Design review of a minibinder against an invasion associated locus B family protein from Paracoccaceae

Target sequence: MRSALFAICLFAALPAIAQDRAGNNTPGDWVVTHQKHFGLWDSVCDERAEADAMTRRCYIRYVDVFSPRPDFAAHFLFVTPEADGVRIEYGSEPGTRFARGGNRIESDGAVVWSTDRAACLTGGSCVFAGVEAADLYARLKQGGAWRFDFADRHGHIRSLDWNLAPFAEAAADFEAEAAARGLR

Starting binder sequence: MKEYLSDEEVEKDLKELEEKLKKDPNVKKVEIKKEGEEYVVYIYINPYAPPSEMNKIFGTIFKIVPDPSGFFMEKEGNDLIFVLKYRKKRR

Computed backbone of the complex, before any changes:
């Protein structure tokens, strides 16, 4: 009969908050199982127990909230695994407007990749999948600089460069850790 | 010559911001502190926050505080923390 009191304590140790399916709240949040930094590029894996299964994720993340103050711009990159390669999401803060040719990768003084897609030329998010993601991912691995020439949300002309030299190492780490988890 | 908004006026804007940010599933916590003559807002972001989700958060921020006196990012462990500084001049 005293075992029932210990069972009650065990039930009290199962907080209702742990079952928050959003996964972004404290208790029941995602548990990071791998994290490496390659300059400003992060290779991260995390996991969460969901309904008798472990959900696992791996991703490459770059988040650049550009200074100086009070002028700023925010640009983001997010790479996730897919069965046949990767998905790449690029984004910039609302109100961002790119100059013509202002969203490009340069290597050895030449433009080697660029985008004219409307979703990539205005503040918001653009997605690369399939062949387009494979091409961009291969390009990122070759290094160089991803260059951004844009008007910020205040109308000021800005330039931002992302150093791609560390990306190949981040990509190798991400691929190994995703494969280890069956995420490819 | 120009005066700043009162603490009450700024706190009204920041209260609205906090309420809206707490509705975003990628916002773990919002802390508001007064540091000297500025308010500082710490916005704790879920580590897994792709650009589409980040843009919702920035859209919310800039709709309420379009002209912050400072805005930058910190990392604490696995968390991304956006640090927003606000002191608004009266126009």
């Amino acid at each position: 009969m005293r075992s029932a009191l210990f069972a009650i304590c065990l039930f009290a140790a199962l907080p209702a908050i742990a079952q928050d399916r959003a996964g972004n709240n404290t208790p029941g949040d995602w548990v990071v199982t791998h994290q490496k930094h390659f300059g400003l590029w992060d290779s991260v894996c995390d996991e969460r127990a969901e309904a008798d299964a472990m959900t696992r994720r791996c991703y490459i993340r770059y988040v650049d909230v550009f200074s100086p103050r009070p002028d700023f711009a925010a640009h983001f990159l997010f790479v996730t695994p897919e069965a046949d390669g990767v998905r790449i999401e690029y984004g910039s803060e609302p109100g961002t407007r790119f100059a013509r040719g202002g969203n490009r990768i340069e290597s050895d003084g030449a433009v080697v990749w660029s985008t004219d897609r409307a979703a990539c030329l205005t503040g918001g998010s653009c997605v690369f999948a399939g062949v387009e993601a494979a091409d961009l991912y291969a390009r990122l691995k070759q290094g160089g600089a991803w260059r951004f020439d844009f008007a910020d949300r205040h109308g000021h002309i800005r330039s931002l460069d992302w150093n791609l030299a560390p990306f190949a190492e981040a990509a190798a780490d991400f691929e190994a850790e995703a494969a280890a988890r069956g995420l490819r | 010559m120009k005066e700043y908004l009162s603490d009450e006026e700024v706190e009204k804007d920041l209260k609205e911001l906090e309420e809206k940010l707490k509705k975003d599933p990628n916002v773990k916590k919002v802390e508001i502190k007064k540091e000297g003559e500025e308010y500082v807002v710490y916005i704790y972001i879920n580590p897994y926050a792709p650009p589409s989700e980040m843009n919702k958060i920035f859209g919310t921020i800039f709709k309420i505080v379009p002209d912050p006196s400072g805005f930058f990012m910190e990392k604490e462990g696995n968390d991304l923390i956006f640090v927003l500084k606000y002191r608004k001049k009266r126009r």

All structures and binding outcomes here are computational predictions, and none has been measured.

The first variant swapped binder Lys28 to Ala, Tyr48 to Phe and Pro50 to Arg. Lys28 had grazed target Asn24, Tyr48 had rested on target Arg57, Tyr59 and Phe78, and Pro50 had also touched Phe78. Predicted binding was stronger, and this became the best design so far. In a shifted pose, Ala28 made no steady contact and Phe48 traded target Phe78 for Thr80. Arg50 kept Phe78 and formed a salt bridge with target Glu89, a plausible source of the gain, though the swaps were not separated.

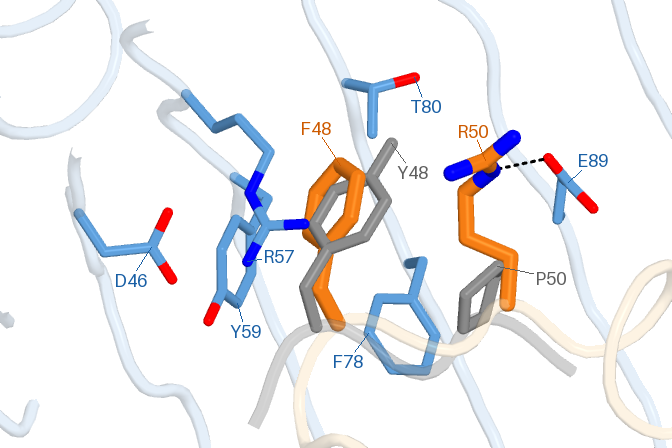
Tyr48 to Phe and Pro50 to Arg near target Arg57, Tyr59, Phe78 and Glu89, with old side chains gray, new ones orange and target residues blue. Throughout, dashed lines are the polar contacts of just the one model drawn; only those that persist from model to model count as bonds in the text.

Next came binder Pro47 to Thr, Asn55 to Leu and Phe72 to Trp. The backbone of Pro47 had hydrogen bonded to target Arg61, Asn55 had lain against target Gly124, and Phe72 had brushed target Arg153. The variant ranked lower and was dropped. Thr47 added hydrogen bonds to target Asp46 and Tyr59, Leu55 reached target Phe76 and Glu93, and Trp72 met target Arg69. The pose moved, however, and lost contacts elsewhere may have outweighed these additions.

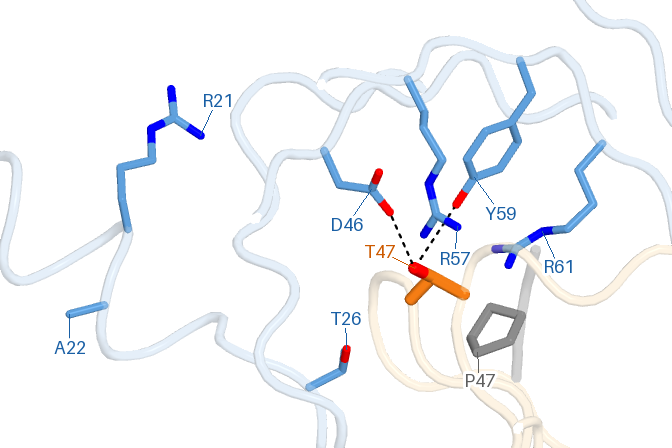
Pro47 to Thr near target Asp46, Tyr59 and Arg61.

Binder Leu21, in the first helix and without steady target contact, was swapped to Asn. The modelled interface deteriorated sharply. Asn21 did not engage the target either, so no direct contact explains the result. A polar residue may have disturbed the binder's own packing, which would fit the shift in pose.

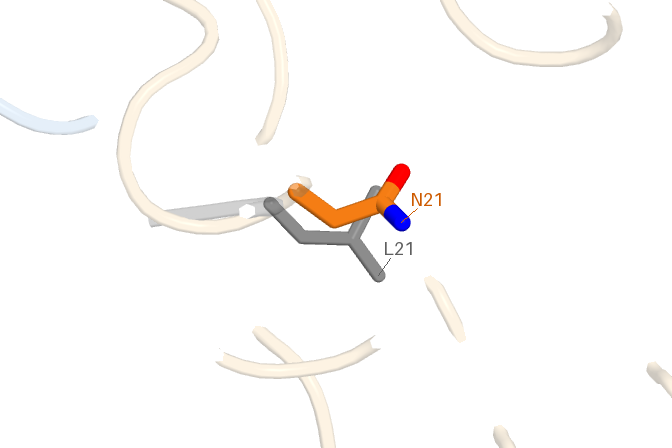
Leu21 to Asn, with no target residue close enough to draw.

Binder Asn46, a loop residue that skimmed target Trp30 and Arg57, became Glu. This was expected to reduce affinity. Glu46 made only glancing contacts and no salt bridge with Arg57, while binder residues 71 and 75 lost hydrogen bonds as the pose moved. The added charge apparently brought nothing to offset those losses.

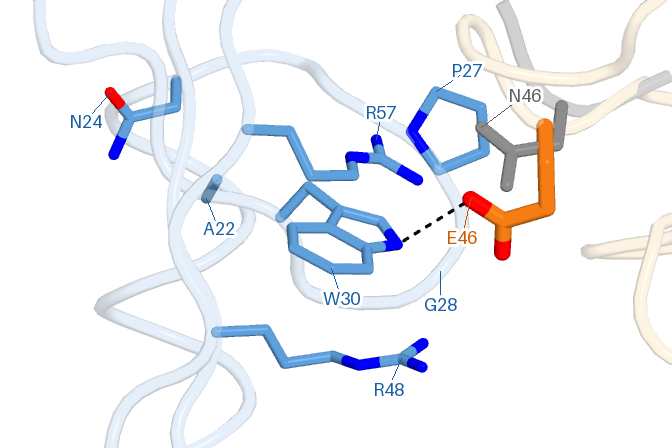
Asn46 to Glu near target Pro27, Gly28, Trp30 and Arg57.

Another variant combined binder Pro25 to Arg, Asn55 to Gly and Leu80 to Arg. Pro25 had no regular target partner, Asn55 touched target Gly124, and Leu80 sat on target Val63. It ranked far worse, and no reliable binding pose emerged. Glycine could have loosened the second helix, or Arg80 could have been ill suited to a site near target Val63 and the positive Arg61.

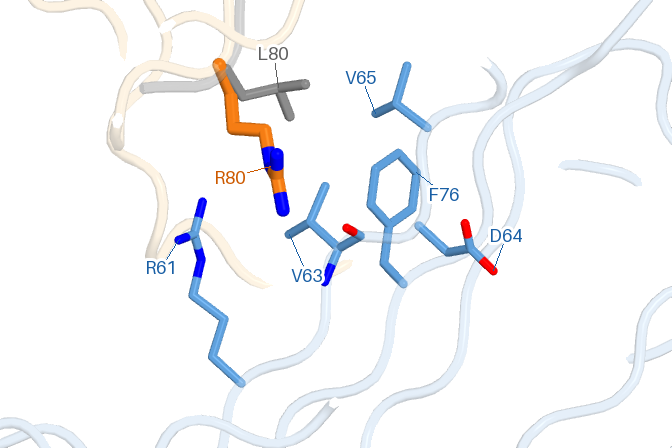
Leu80 to Arg, laid onto the earlier pose, near target Arg61, Val63 and Phe76.

Binder Phe48 to Gly was paired with Asp79 to Glu. The ring had covered target Arg57, Tyr59 and Thr80, and Asp79 had formed a salt bridge with target Arg21. Predicted binding was weaker. Gly48 hardly reached its neighbours and Glu79 held no steady contact, so either the missing ring or the missing salt bridge could account for the decline.

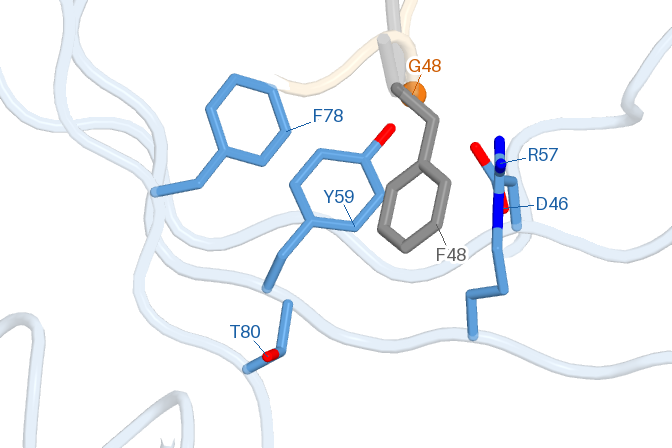
Phe48 to Gly near target Arg57, Tyr59, Phe78 and Thr80.

The next swaps were binder Val27 to Thr, Pro51 to Lys and Met54 to Arg. Val27 had no lasting target contact. In the second helix, Pro51 nestled against target Phe78, Glu89, Tyr90, Gly91 and Ser125, and Met54 lay on target Phe76. The variant ranked much lower and could not be placed confidently on the target. Long charged side chains probably fit poorly on this aromatic patch, although no swap was tested alone.

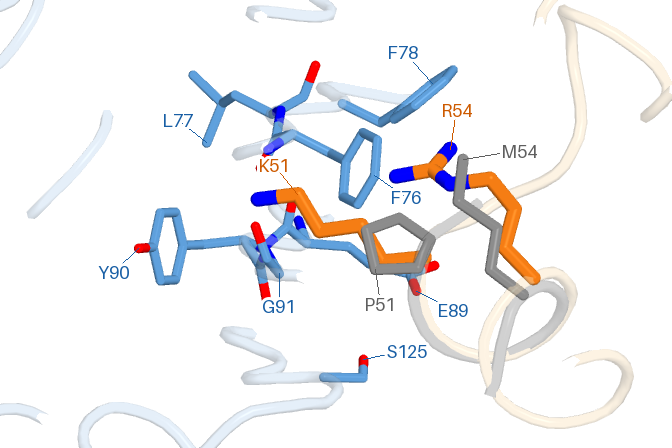
Pro51 to Lys and Met54 to Arg, laid onto the earlier pose, near target Phe76, Phe78 and Glu89.

Binder Leu21 to Met was then tried with Ser52 to Pro. Leu21 had no steady target partner, whereas Ser52 hydrogen bonded to target Glu89 through both backbone and side chain. A large drop in affinity was predicted. Met21 stayed off the target, and Pro52, unable to donate hydrogen bonds, touched target Ser125 instead. Those lost bonds, strain in the helix or altered packing at position 21 could each have contributed.

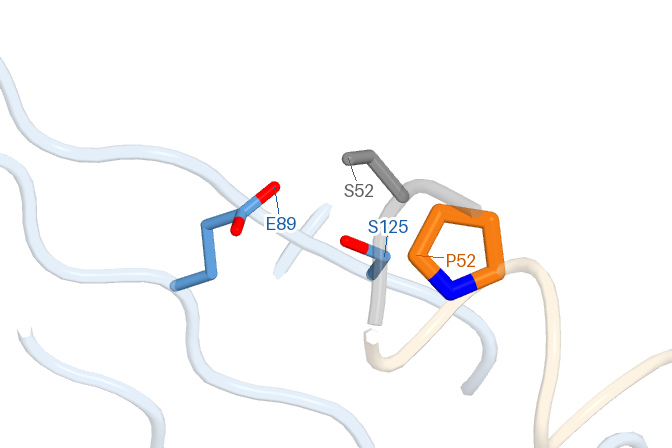
Ser52 to Pro near target Glu89 and Ser125.

A further variant made binder Ala28 to Pro, Pro51 to Glu and Asn55 to Phe. Ala28 had no steady contact, Pro51 filled its site by target Phe78 and Glu89, and Asn55 touched target Gly124. It ranked far worse, with no dependable pose. Glu51 may have been repelled by Glu89, but since the variant carrying Lys51 also fell, loss of the compact nonpolar ring is a likelier shared cause. Proline in the first strand may have hurt too.

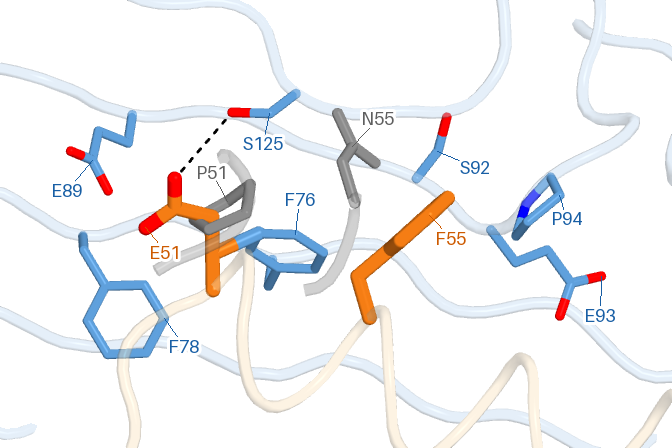
Pro51 to Glu and Asn55 to Phe near target Phe76, Phe78, Glu89 and Pro94.

Binder Phe72, in the third strand and only just reaching target Arg153, was swapped to Lys. The modelled interface deteriorated so much that the pose became uncertain. So faint a contact hardly explains this. The ring may have supported the binder's fold, or the new charge may have been unwelcome near Arg153.

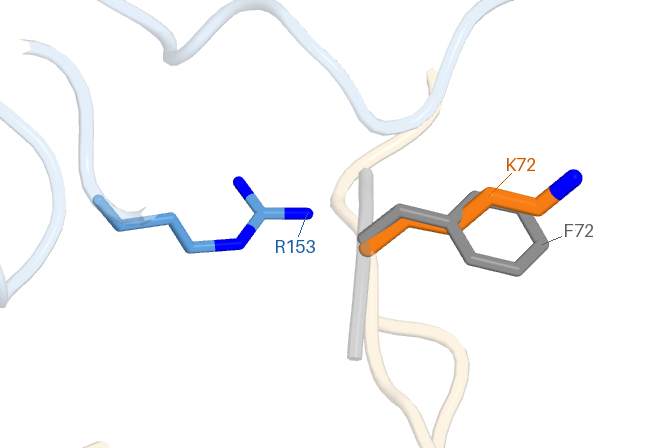
Phe72 to Lys, laid onto the earlier pose, near target Arg153.

Binder Phe71, whose backbone hydrogen bonded to target Arg153, was changed to Ile. This was expected to enhance affinity, and the variant became the best design so far. In a new pose, Ile71 packed against target Val65 and Phe72, and its backbone bonded to target Ser67. Isoleucine favors strands and probably fitted this nonpolar edge better. Binder Ser52 lost its bonds to target Glu89, suggesting that they were dispensable.

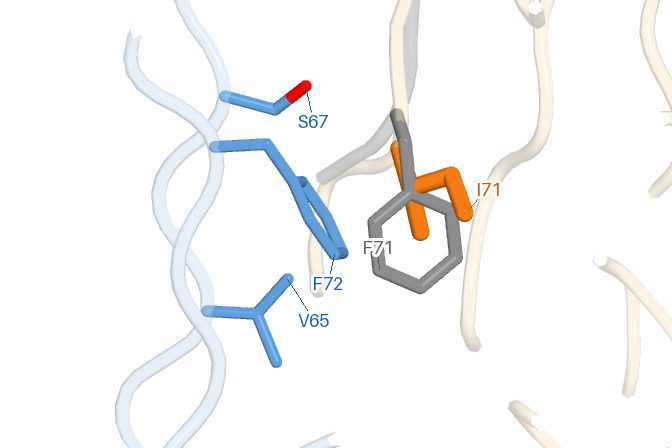
Phe71 to Ile, with the old binder laid onto the new pose, near target Val65, Ser67 and Phe72.

Binder Pro47 to Ala followed. The proline had leaned on target Thr26 and Pro27 while its backbone bonded to target Arg61. Predicted binding was much weaker. Ala47 kept that bond but lost the packing, and binder Asn78 let go of target Gln35 and Tyr59. As the variant with Thr47 had also ranked lower, the rigid ring probably helped hold this loop in place.

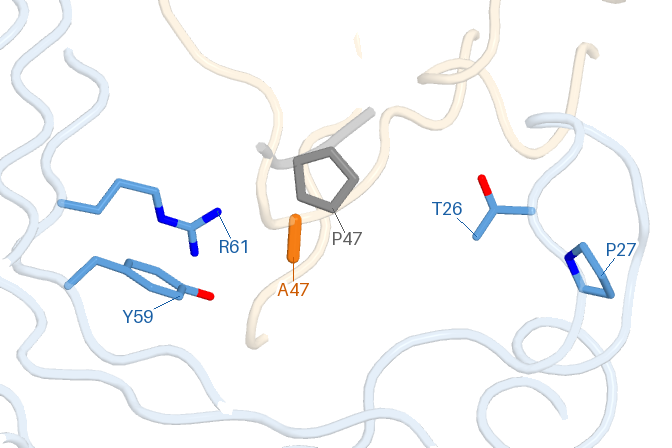
Pro47 to Ala near target Thr26, Pro27 and Arg61.

Binder Phe48 to Tyr was combined with Lys75 to Arg. Phe48 had rested on target Arg57, Tyr59 and Phe78, and Lys75 had a salt bridge with target Asp42. The modelled interface improved, making this the best design so far. Tyr48 kept the same partners. Arg75 retained the salt bridge, packed against target His37 and hydrogen bonded to the backbone of target Gly39 and Leu40, despite lying near the positive target Arg61. Binder Ala28, Tyr44 and Asp79 also gained contacts with target Asn25. Arginine's extra hydrogen bond donors offer a likely explanation, but the restored tyrosine may have shared in the gain.

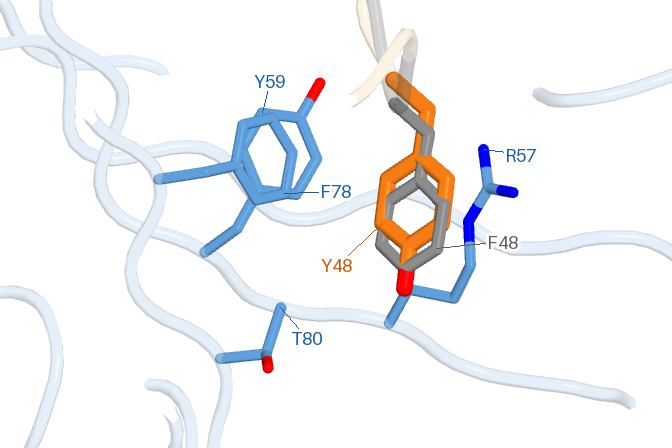
Phe48 to Tyr near target Arg57, Tyr59, Phe78 and Thr80.

The following variant swapped binder Ala28 to Ser, Tyr48 to Phe and Leu80 to Trp. These had touched, respectively, target Asn25, the patch around target Tyr59, and target Arg61. It ranked far lower. Phe48 and Trp80 kept those partners, but Ser28 lost Asn25, and the binder's Tyr44 packing and Asp79 backbone-directed bond to that residue also disappeared. Phe48 had been tolerated earlier, so the polar serine or bulky tryptophan seemed more suspect.

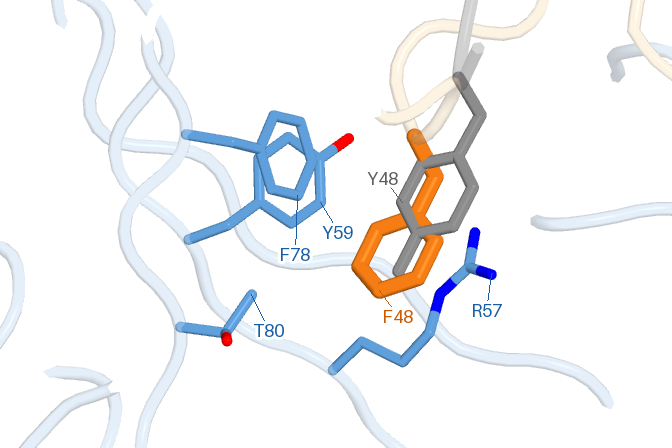
Tyr48 to Phe near target Arg57, Tyr59, Phe78 and Thr80.

Binder Arg50 to Ser came with Phe82 to Gln. Arg50 had lain on target Phe78 and paired with target Glu89, and Phe82 had packed against target Val65. Predicted binding fell steeply, leaving no trustworthy pose. Serine could not form the salt bridge and glutamine was a poor match for valine, so either swap could have been responsible.

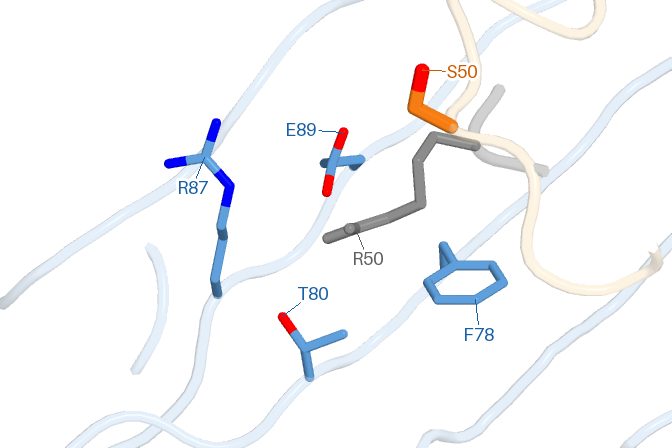
Arg50 to Ser, laid onto the earlier pose, near target Phe78, Arg87 and Glu89.

Binder Met54 to Lys was tried with Asp79 to Pro. Met54 had covered target Val63 and Phe76, while Asp79 had packed along target Gly23 to Asn25 and hydrogen bonded to both ends of that stretch. The variant ranked much worse, and its placement was unresolved. A charge on the nonpolar patch probably cost something, as suspected for Arg54, and proline could not have made the aspartate's side-chain bonds.

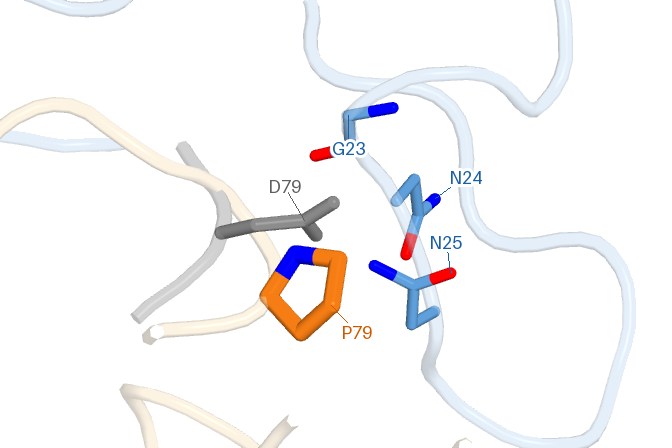
Asp79 to Pro, laid onto the earlier pose, near target Gly23, Asn24 and Asn25.

The best design overall carried Lys28 to Ala, Pro50 to Arg, Phe71 to Ile and Lys75 to Arg, with position 48 back at Tyr. It ranked far better than the start and had a confidently predicted interface.

Final binder sequence: MKEYLSDEEVEKDLKELEEKLKKDPNVAKVEIKKEGEEYVVYIYINPYARPSEMNKIFGTIFKIVPDPSGIFMEREGNDLIFVLKYRKKRR

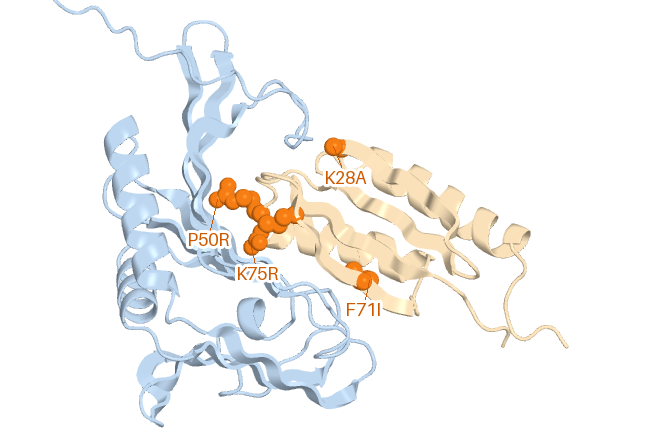
The final complex, with the target pale blue, the binder pale orange and side chains that differ from the start as orange spheres.

The predictions favored nonpolar cover over target Val63, Val65, Phe76 and Phe78, supplied by binder Pro51, Met54, Phe58, Ile71, Met73 and Phe82, with an aromatic residue at binder position 48 against target Arg57 and Tyr59. Around this core, they favored binder Arg50 facing target Glu89, Arg75 facing target Asp42, and Asp79 bonding to the target's Gly23 to Asn25 loop. Single swaps gave the firmest evidence, supporting binder Ile71 and the retention of Leu21, Asn46, Pro47 and Phe72, even where target contact was faint or absent. Combined swaps argued more tentatively against charges at binder positions 51 and 54, new prolines in strands or helices, and replacing Leu80 with Arg or Trp.